# Fitting an antibody around a glutamate and its greasy neighbours

A charged side chain needs water or polar partners, while a hydrophobic one is best buried. This site on the MIP18 family-like domain-containing protein from Campylobacter posed both problems at once. Its loop placed a glutamate among nonpolar residues and exposed backbone, beside a helix that also mixed acidic and hydrophobic side chains.

Target sequence: MIDKIYNELSKVVDPEIGFDIVSLGLIYDVKMQGDKAIVTMTFSTKSCPLHELILEWVQNAVQNVAKECEINLVWEPAWDISMAKEEVRNQLR

Starting antibody Fv: VH: EVQLVQSGAEVKKPGSSVKVSCKASGGSIRRFAISWVRQAPGQGLEWMGVIILLLDRIDYAQKFQGRVTITADESTSTAYMELSSLRSEDTAVYYCARGKNGANLISFSYWGQGTLVTVSS VL: NFMLTQPHSVSESPGKTVTISCTRSSGSITSAYVQWYQQRPGSAPTTVIYRNSNRPSGVPDRFSGSIDSSSNSASLTISGLKTEDEADYYCQSFDLRKFIYVFGGGTKLTVL

Computed backbone of the complex, before any changes:
């Protein structure tokens, strides 16, 4: 179940950066609580008009494979580029 | 350097179809959002649609729904736009465009050189 | 769906400042980003402003972008006008819930 959730999350793109939120390291944790997936995640900046839309995309993606989804949006630890996969960092440098 | 190289100018008769190609340099187009934008002579820019292979997603502007087909061939790094049932009002320069990085969906940073399609009887 | 309305043309003398407006017809201008493109005759558009106010590398700092939520509009301001700034300018925004992109009607800038 967790692996299937990560697969669906990898289809969600940050529309400003242009890479998926898993490869960017924006997903900090995924846990199951019964039939509910709990996704702990962040964003690269606190100020963006697209955050609500991206959260909807996350919820929809997770609910393709889980009955319910709860998103735990956190700002600690603060995201930085070192959390992204190497191939993404190389393309952004 | 990113380059989008489009196919050459075409002259078409009303009622026919045209298929314009857009070849991207620098590897796979799978993660890029490739849009098509046209500009009739002396007129403004008009967005036609977008393809994003990574997301298995194609969206068309309502005006062109039913007449436009956007496809892509990942093996040749080429996107295509086909417009059917051509009319004289479809005479325009057709551009492909994409964002700066990956599937950037907010802006058009790289543009092809444009393809003039002339529809005349 | 929404429209972006720009003045058809603007003109100003070299060295002066011009502002080109871009007004959104429905929904908030702040619900998405606004981009600005410059297009010279015979050429593809090039970006001069993205994400409301950011300049790409190589764009002079005399180009600036702003948002006015009270008038539901974006503005492109060009100070220290040069004759090379004579071009058509387009604003662009989007609605990613519907996956649509909208260009303004374009503004012809003449530098007298």
């Amino acid at each position: 179940m967790i692996d299937k959730i990560y697969n669906e999350l990898s289809k969600v793109v940050d529309p400003e950066i242009g890479f998926d939120i898993v490869s960017l390291g924006l997903i900090y944790d995924v846990k199951m609580q019964g039939d509910k997936a709990i996704v702990t995640m962040t964003f690269s900046t606190k100020s963006c008009p697209l955050h609500e839309l991206i959260l909807e995309w996350v919820q929809n993606a997770v609910q393709n494979v889980a009955k319910e989804c709860e998103i735990n949006l956190v700002w600690e630890p603060a995201w930085d580029i070192s959390m992204a996969k190497e191939e993404v960092r190389n393309q952004l440098r | 350097e990113v380059q989008l190289v489009q196919s050459g100018a075409e002259v078409k008769k009303p009622g026919s179809s045209v298929k314009v190609s857009c070849k991207a340099s620098g590897g796979s187009i799978r993660r890029f959002a490739i849009s098509w934008v046209r500009q009739a002579p002396g007129q403004g820019l008009e967005w036609m649609g977008v393809i994003i292979l990574l997301l298995d997603r194609i969206d068309y502007a309502q005006k062109f729904q039913g007449r436009v087909t956007i496809t892509a061939d990942e093996s040749t790094s080429t996107a295509y736009m086909e417009l059917s049932s051509l009319r004289s009002e479809d005479t325009a320069v057709y551009y492909c465009a994409r964002g700066k990085n990956g599937a950037n969906l907010i802006s058009f940073s790289y543009w092809g050189q444009g393809t003039l399609v002339t529809v005349s009887s | 769906n929404f429209m972006l309305t720009q003045p058809h043309s603007v003109s100003e003398s070299p060295g002066k400042t011009v502002t080109i407006s871009c007004t959104r017809s429905s929904g908030s201008i702040t619900s998405a980003y606004v981009q600005w493109y410059q297009q010279r005759p015979g050429s593809a558009p090039t970006t001069v402003i993205y994400r409301n106010s950011n300049r790409p590398s190589g764009v002079p700092d005399r180009f600036s972008g702003s948002i006015d939520s009270s008038s539901n509009s974006a503005s492109l301001t060009i100070s220290g006008l040069k004759t090379e700034d004579e071009a058509d300018y387009y604003c662009q925004s989007f609605d990613l819930r519907k996956f649509i992109y909208v260009f303004g009607g374009g503004t012809k800038l003449t530098v007298l």

The structures and binding outcomes described here all came from computational prediction, and none was measured. Antibody residues carry H: or L: for the heavy or light chain and are numbered sequentially along each, while target residues have no prefix. Each variant was made from, and compared with, the best design so far, called the current lead.

## CDR-H3 and the light-chain face

H:N104Q, in CDR-H3, was predicted to boost binding. H:Asn104 had hydrogen-bonded to the backbone of Glu16, in the target loop, and glutamine kept that bond while also packing against the residue. Its extra methylene probably added contact without sacrificing the amide. Although H:Arg31 lost its contact with Phe19, as did H:Ile106 with Pro15, this variant became the current lead.

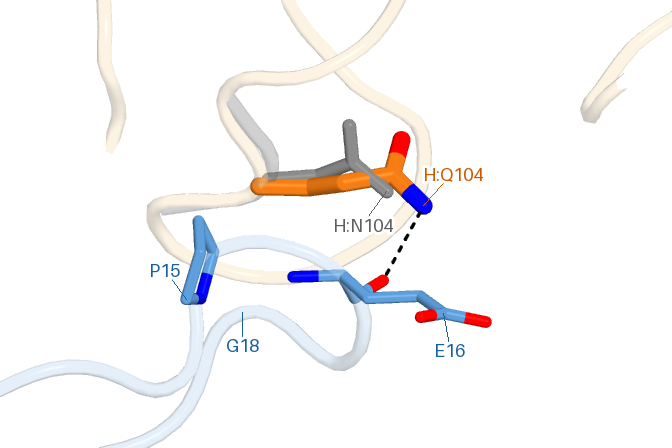
H:N104Q beside Pro15, Glu16 and Gly18, with the old side chain in gray, the new one in orange and target residues in blue. These views use one predicted model apiece and draw its polar contacts as dashes; only those that persist from model to model count as bonds in the text.

L:R97S, in CDR-L3, brought a large predicted loss. L:Arg97 had rested against Leu53 and formed a salt bridge with Glu56 on the target helix. With serine, the antibody could not be placed reliably. Arginine offers both a long nonpolar stem and a charged tip, and a short, neutral side chain presumably replaced neither.

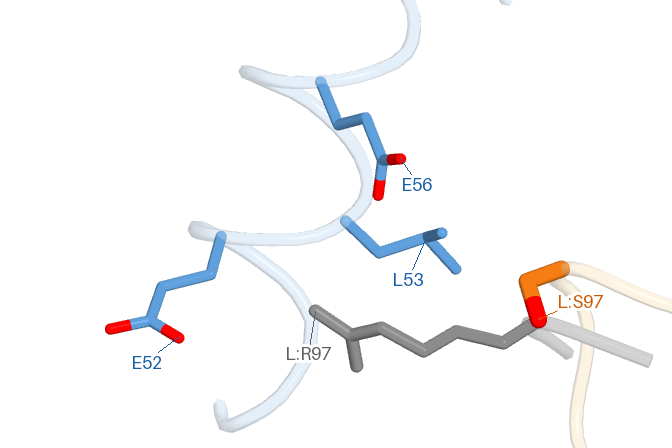
L:R97S near Glu52, Leu53 and Glu56.

The CDR-H3 pair H:G102Q/H:I106Y was predicted to be severely damaging. H:Gly102 had only grazed Gly18 and Phe19, whereas glutamine made a backbone hydrogen bond with Glu16. Tyrosine extended the packing at H:106 from Glu16 to Pro15 and Leu50. However, H:Ala103 lost its Val13 contact and its backbone bond to Gly18, and H:Gln104 lost its bond to Glu16. The new contacts seemed to come at the expense of better ones, though neither mutation could be blamed alone.

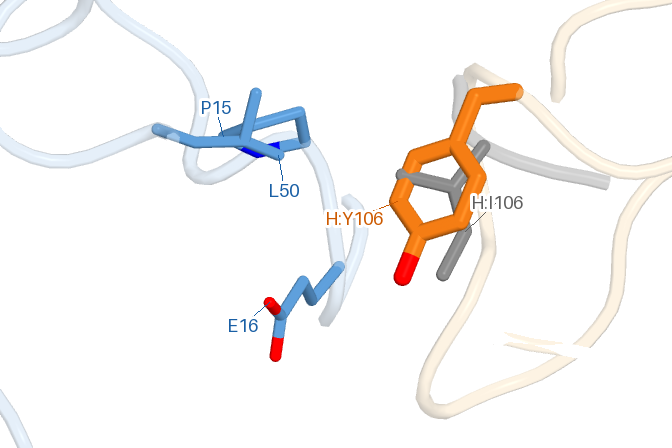
H:I106Y with Pro15, Glu16 and Leu50.

With L:Y33G, in CDR-L1, predicted affinity was far lower. L:Tyr33 had hydrogen-bonded to Glu16 and packed against both Glu16 and Pro49, its hydroxyl and ring suiting this mixed surface. Glycine could supply neither group, which may explain why no trustworthy binding arrangement emerged.

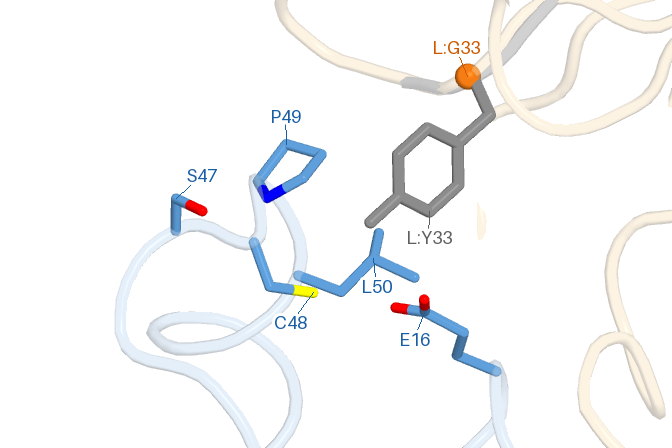
L:Y33G laid onto the earlier design's pose, with Glu16, Ser47, Cys48, Pro49 and Leu50.

## The rim and the surroundings of Glu16

H:L54Y/L:F99L, in CDR-H2 and CDR-L3, left predicted binding essentially unchanged. H:Leu54 had no consistent target contact, and tyrosine merely brushed Val13 and Asp20. L:Phe99 had packed against Trp57, a contact the smaller leucine did not maintain. Either both changes mattered little or they offset each other, and the pair was not carried forward.

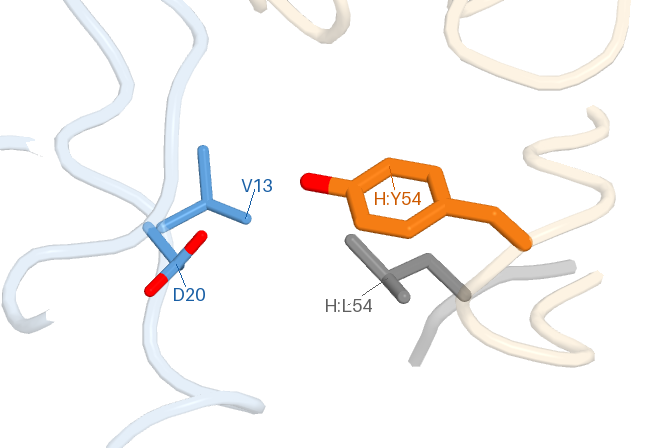
H:L54Y beside Val13 and Asp20.

L:R51E, in CDR-L2, was predicted to diminish binding sharply. In the current lead, L:Arg51 lay against Glu16 and formed a salt bridge with it. Reversing the charge left the position of the antibody uncertain, plausibly because an attraction had become a repulsion between carboxylates.

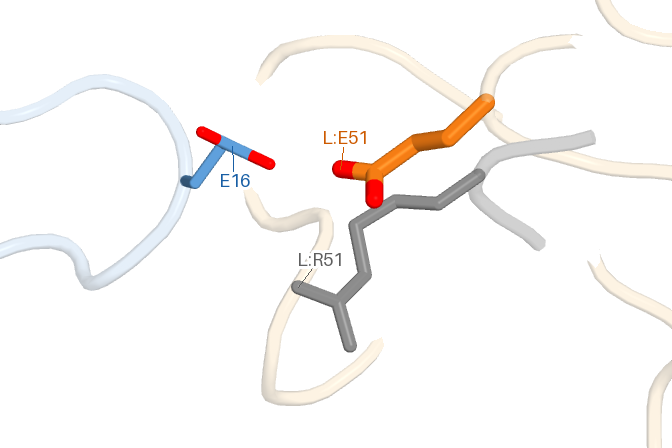
L:R51E and the target's Glu16.

Back in CDR-H3, H:Q104I reduced predicted binding. Isoleucine packed against Glu16, Ile17 and Gly18 and made backbone bonds with Pro15 and Glu16, but its side chain could not donate glutamine's hydrogen bond. H:Ala103 also let go of Val13 and Gly18. Despite new contacts from H:Arg31 and H:Leu54, a branched hydrophobe here appeared to shift the loop into a less favorable fit.

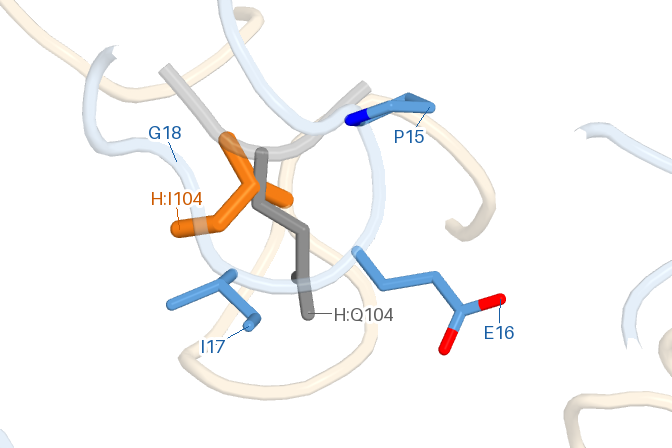
H:Q104I alongside Pro15, Glu16, Ile17 and Gly18.

## CDR-H1 and CDR-H3 along the target loop

H:R31Y/H:L105Y, spanning CDR-H1 and CDR-H3, gave a predicted loss. H:Tyr31 packed against Phe19, where arginine had no lasting contact. H:Tyr105 kept leucine's packing and backbone bond with Pro15 and also reached Val13. Meanwhile, the CDR-H3 backbone formed new bonds to Glu16, while the H:Ala103 bond to Gly18 and the original H:Gln104 bond disappeared. That rearrangement may have outweighed the aromatic packing, but the mutations were not tested separately.

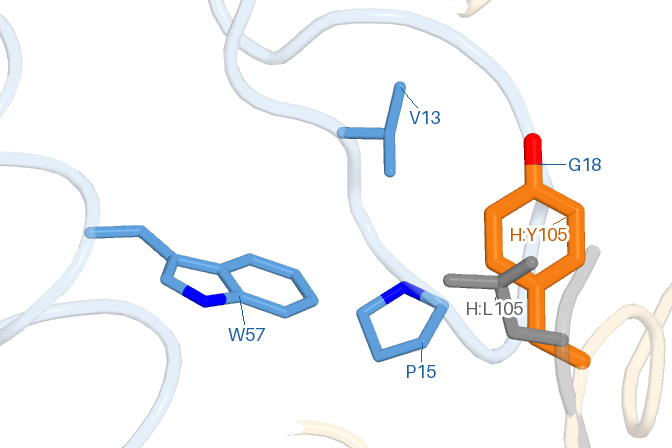
H:L105Y with Val13, Pro15, Gly18 and Trp57.

Predicted affinity fell steeply with H:A103T, in CDR-H3. Alanine had sat against Val13 and bonded through its backbone to Gly18, whereas the threonine backbone bonded to Glu16. H:Gln104 lost its hydrogen bond, and both H:Ile106 and L:Arg51 stopped packing against Glu16. There was probably too little room for a β-branched side chain, so a small addition disturbed contacts from both chains.

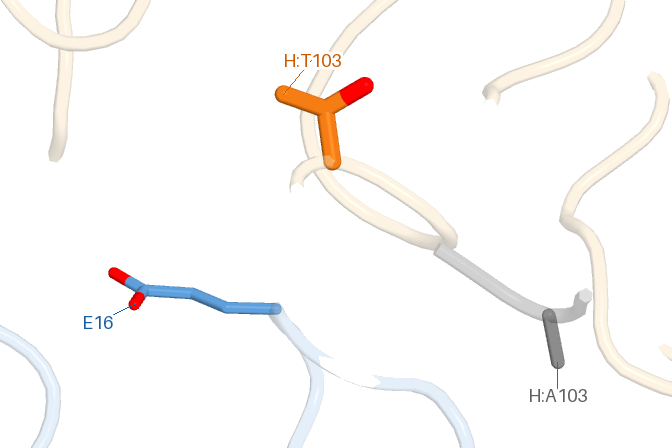
H:A103T near Glu16, with the old binder laid onto the new pose.

H:R31N/H:N101S, again in CDR-H1 and CDR-H3, was predicted to be advantageous. Neither arginine nor asparagine at H:31 engaged the target consistently. At H:101, asparagine's packing against Phe19 and Leu92 gave way to a serine hydrogen bond with the Ile17 backbone. H:Ala103 lost its Val13 contact but kept its Gly18 bond. The new serine bond offered a plausible explanation, although its contribution was not isolated. Both mutations entered the current lead.

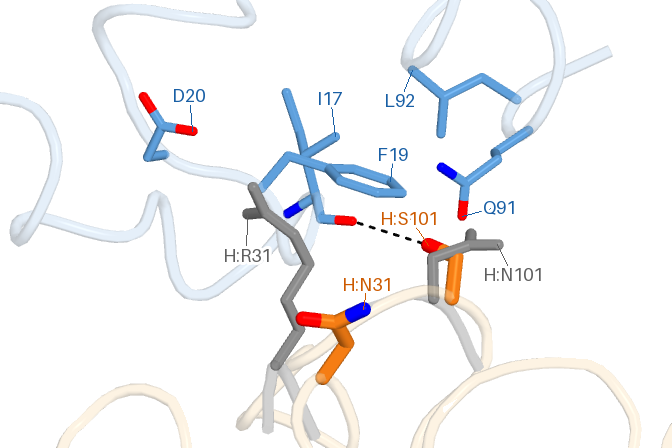
H:R31N/H:N101S with Ile17, Phe19, Asp20, Gln91 and Leu92.

## The helix around Glu56 and Trp57

L:R97S, tried again on this new background, was once more predicted to be highly damaging. Removing the arginine that lay against Leu53 and paired with Glu56 left no dependable model of the complex. The heavy-chain changes apparently could not compensate.

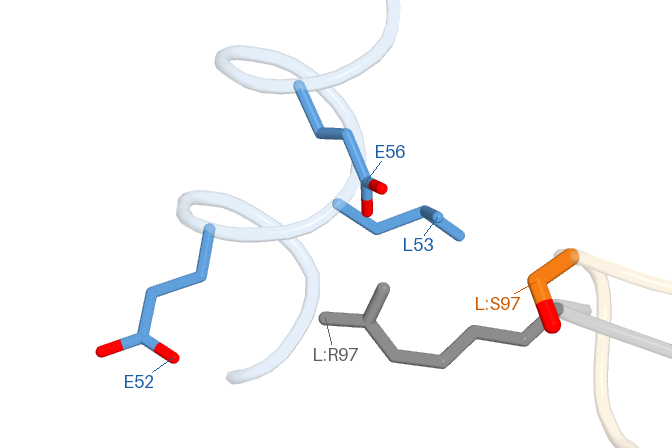
L:R97S shown with Glu52, Leu53 and Glu56.

H:L55M, in CDR-H2, improved predicted binding. Leucine had contacted Val13, while methionine reached both Val13 and Trp57. Its flexible, unbranched chain and polarizable sulfur likely suited the space between an aliphatic side chain and an aromatic ring. Elsewhere, H:Leu54 settled against Val13, H:Asp56 formed a salt bridge with Lys11, and L:Leu96 picked up contact with Leu53. The mutation was kept.

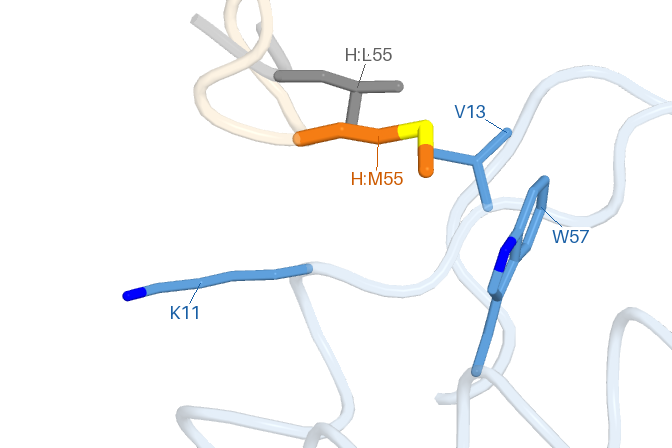
H:L55M among Lys11, Val13 and Trp57.

For L:Y33R/L:L96F, in CDR-L1 and CDR-L3, the predicted loss was large. L:Tyr33 had engaged Glu16 and Pro49, and L:Leu96 had nestled among Pro15, Leu53 and Trp57. The variant's placement was too uncertain to reveal new contacts. Losing tyrosine may have hurt, as it did with glycine, or phenylalanine may have crowded its neighbours.

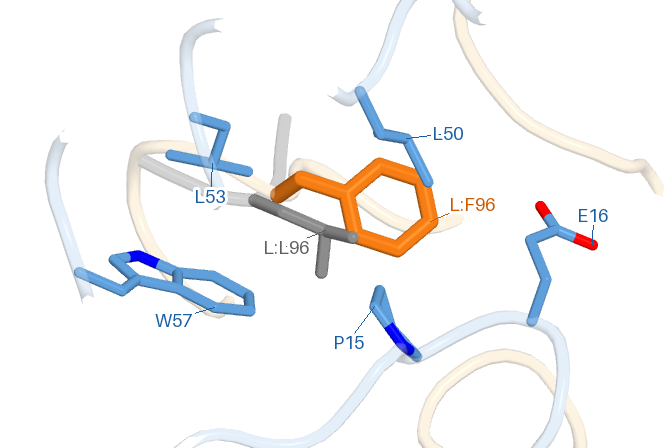
L:L96F with Pro15, Glu16, Leu50, Leu53 and Trp57.

H:M55F, in CDR-H2, lowered predicted affinity. Phenylalanine packed against Lys11 and Val13 but missed Trp57, and the contacts that had accompanied methionine, including the H:Asp56 salt bridge, vanished. Since leucine had also missed Trp57, shape and flexibility seemed more important here than hydrophobic bulk.

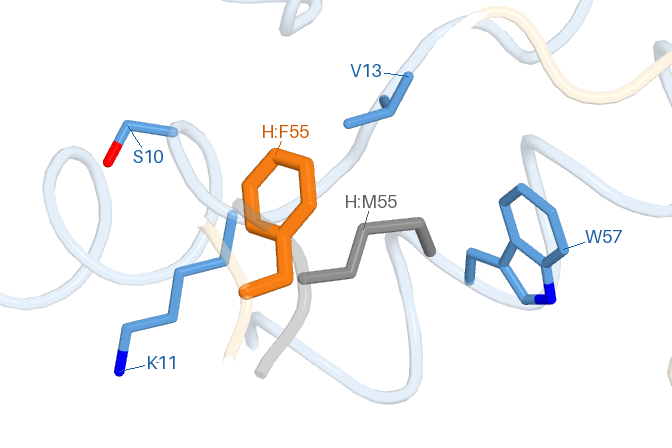
H:M55F near Ser10, Lys11, Val13 and Trp57.

## The Glu16 backbone

H:Q104D, in CDR-H3, was predicted to diminish binding. Where glutamine had packed and hydrogen-bonded at Glu16, aspartate only skimmed Pro15, Glu16 and Gly18, and L:Leu96 lost contact with Pro15. A carboxylate cannot donate a hydrogen bond and may have been repelled by Glu16. Of the residues tried here, only glutamine combined side-chain hydrogen bonding with packing.

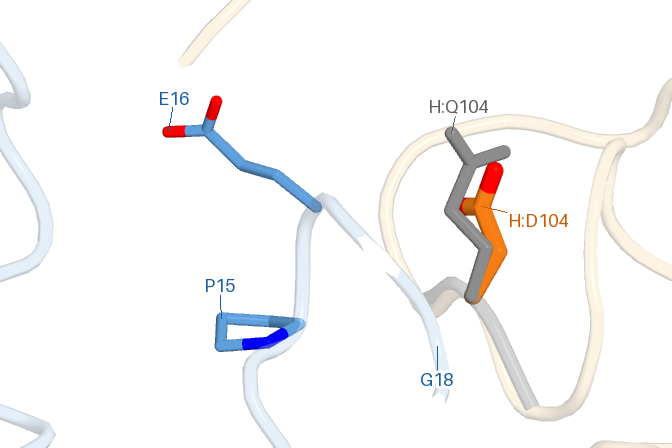
H:Q104D beside Pro15, Glu16 and Gly18.

## The whole interface

The best design overall carried H:R31N/H:L55M/H:N101S/H:N104Q and an unchanged light chain. Its interface was modelled with confidence, and its predicted binding was greatly improved over the start.

Final antibody Fv: VH: EVQLVQSGAEVKKPGSSVKVSCKASGGSIRNFAISWVRQAPGQGLEWMGVIILLMDRIDYAQKFQGRVTITADESTSTAYMELSSLRSEDTAVYYCARGKSGAQLISFSYWGQGTLVTVSS VL: NFMLTQPHSVSESPGKTVTISCTRSSGSITSAYVQWYQQRPGSAPTTVIYRNSNRPSGVPDRFSGSIDSSSNSASLTISGLKTEDEADYYCQSFDLRKFIYVFGGGTKLTVL

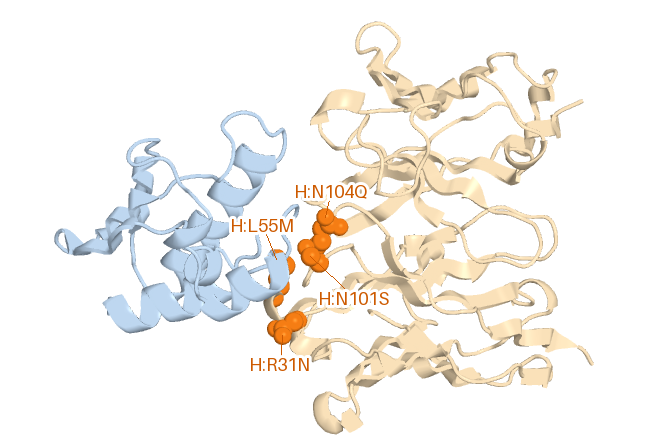
The final complex, with the target in pale blue, the antibody in pale orange and the side chains that differ from the start as orange spheres.

The predictions favored a binder that gave the target's acidic residues specific partners: L:Tyr33 and L:Arg51 for Glu16, and L:Arg97 for Glu56. Along the target loop, they favored a close backbone fit, with a small alanine at H:103, a long neutral amide at H:104 and possibly a small hydroxyl at H:101. For the hydrophobic patch, they preferred a flexible methionine at H:55 spanning Val13 and Trp57, while H:Leu105 and L:Leu96 covered Pro15.

They argued against shortening the light-chain partners of those glutamates, placing negative charge beside Glu16, or putting a rigid ring at H:55. They also disfavored branching or bulk in CDR-H3 that displaced its hydrogen bonds to Gly18 and Glu16, even when new contacts formed in exchange.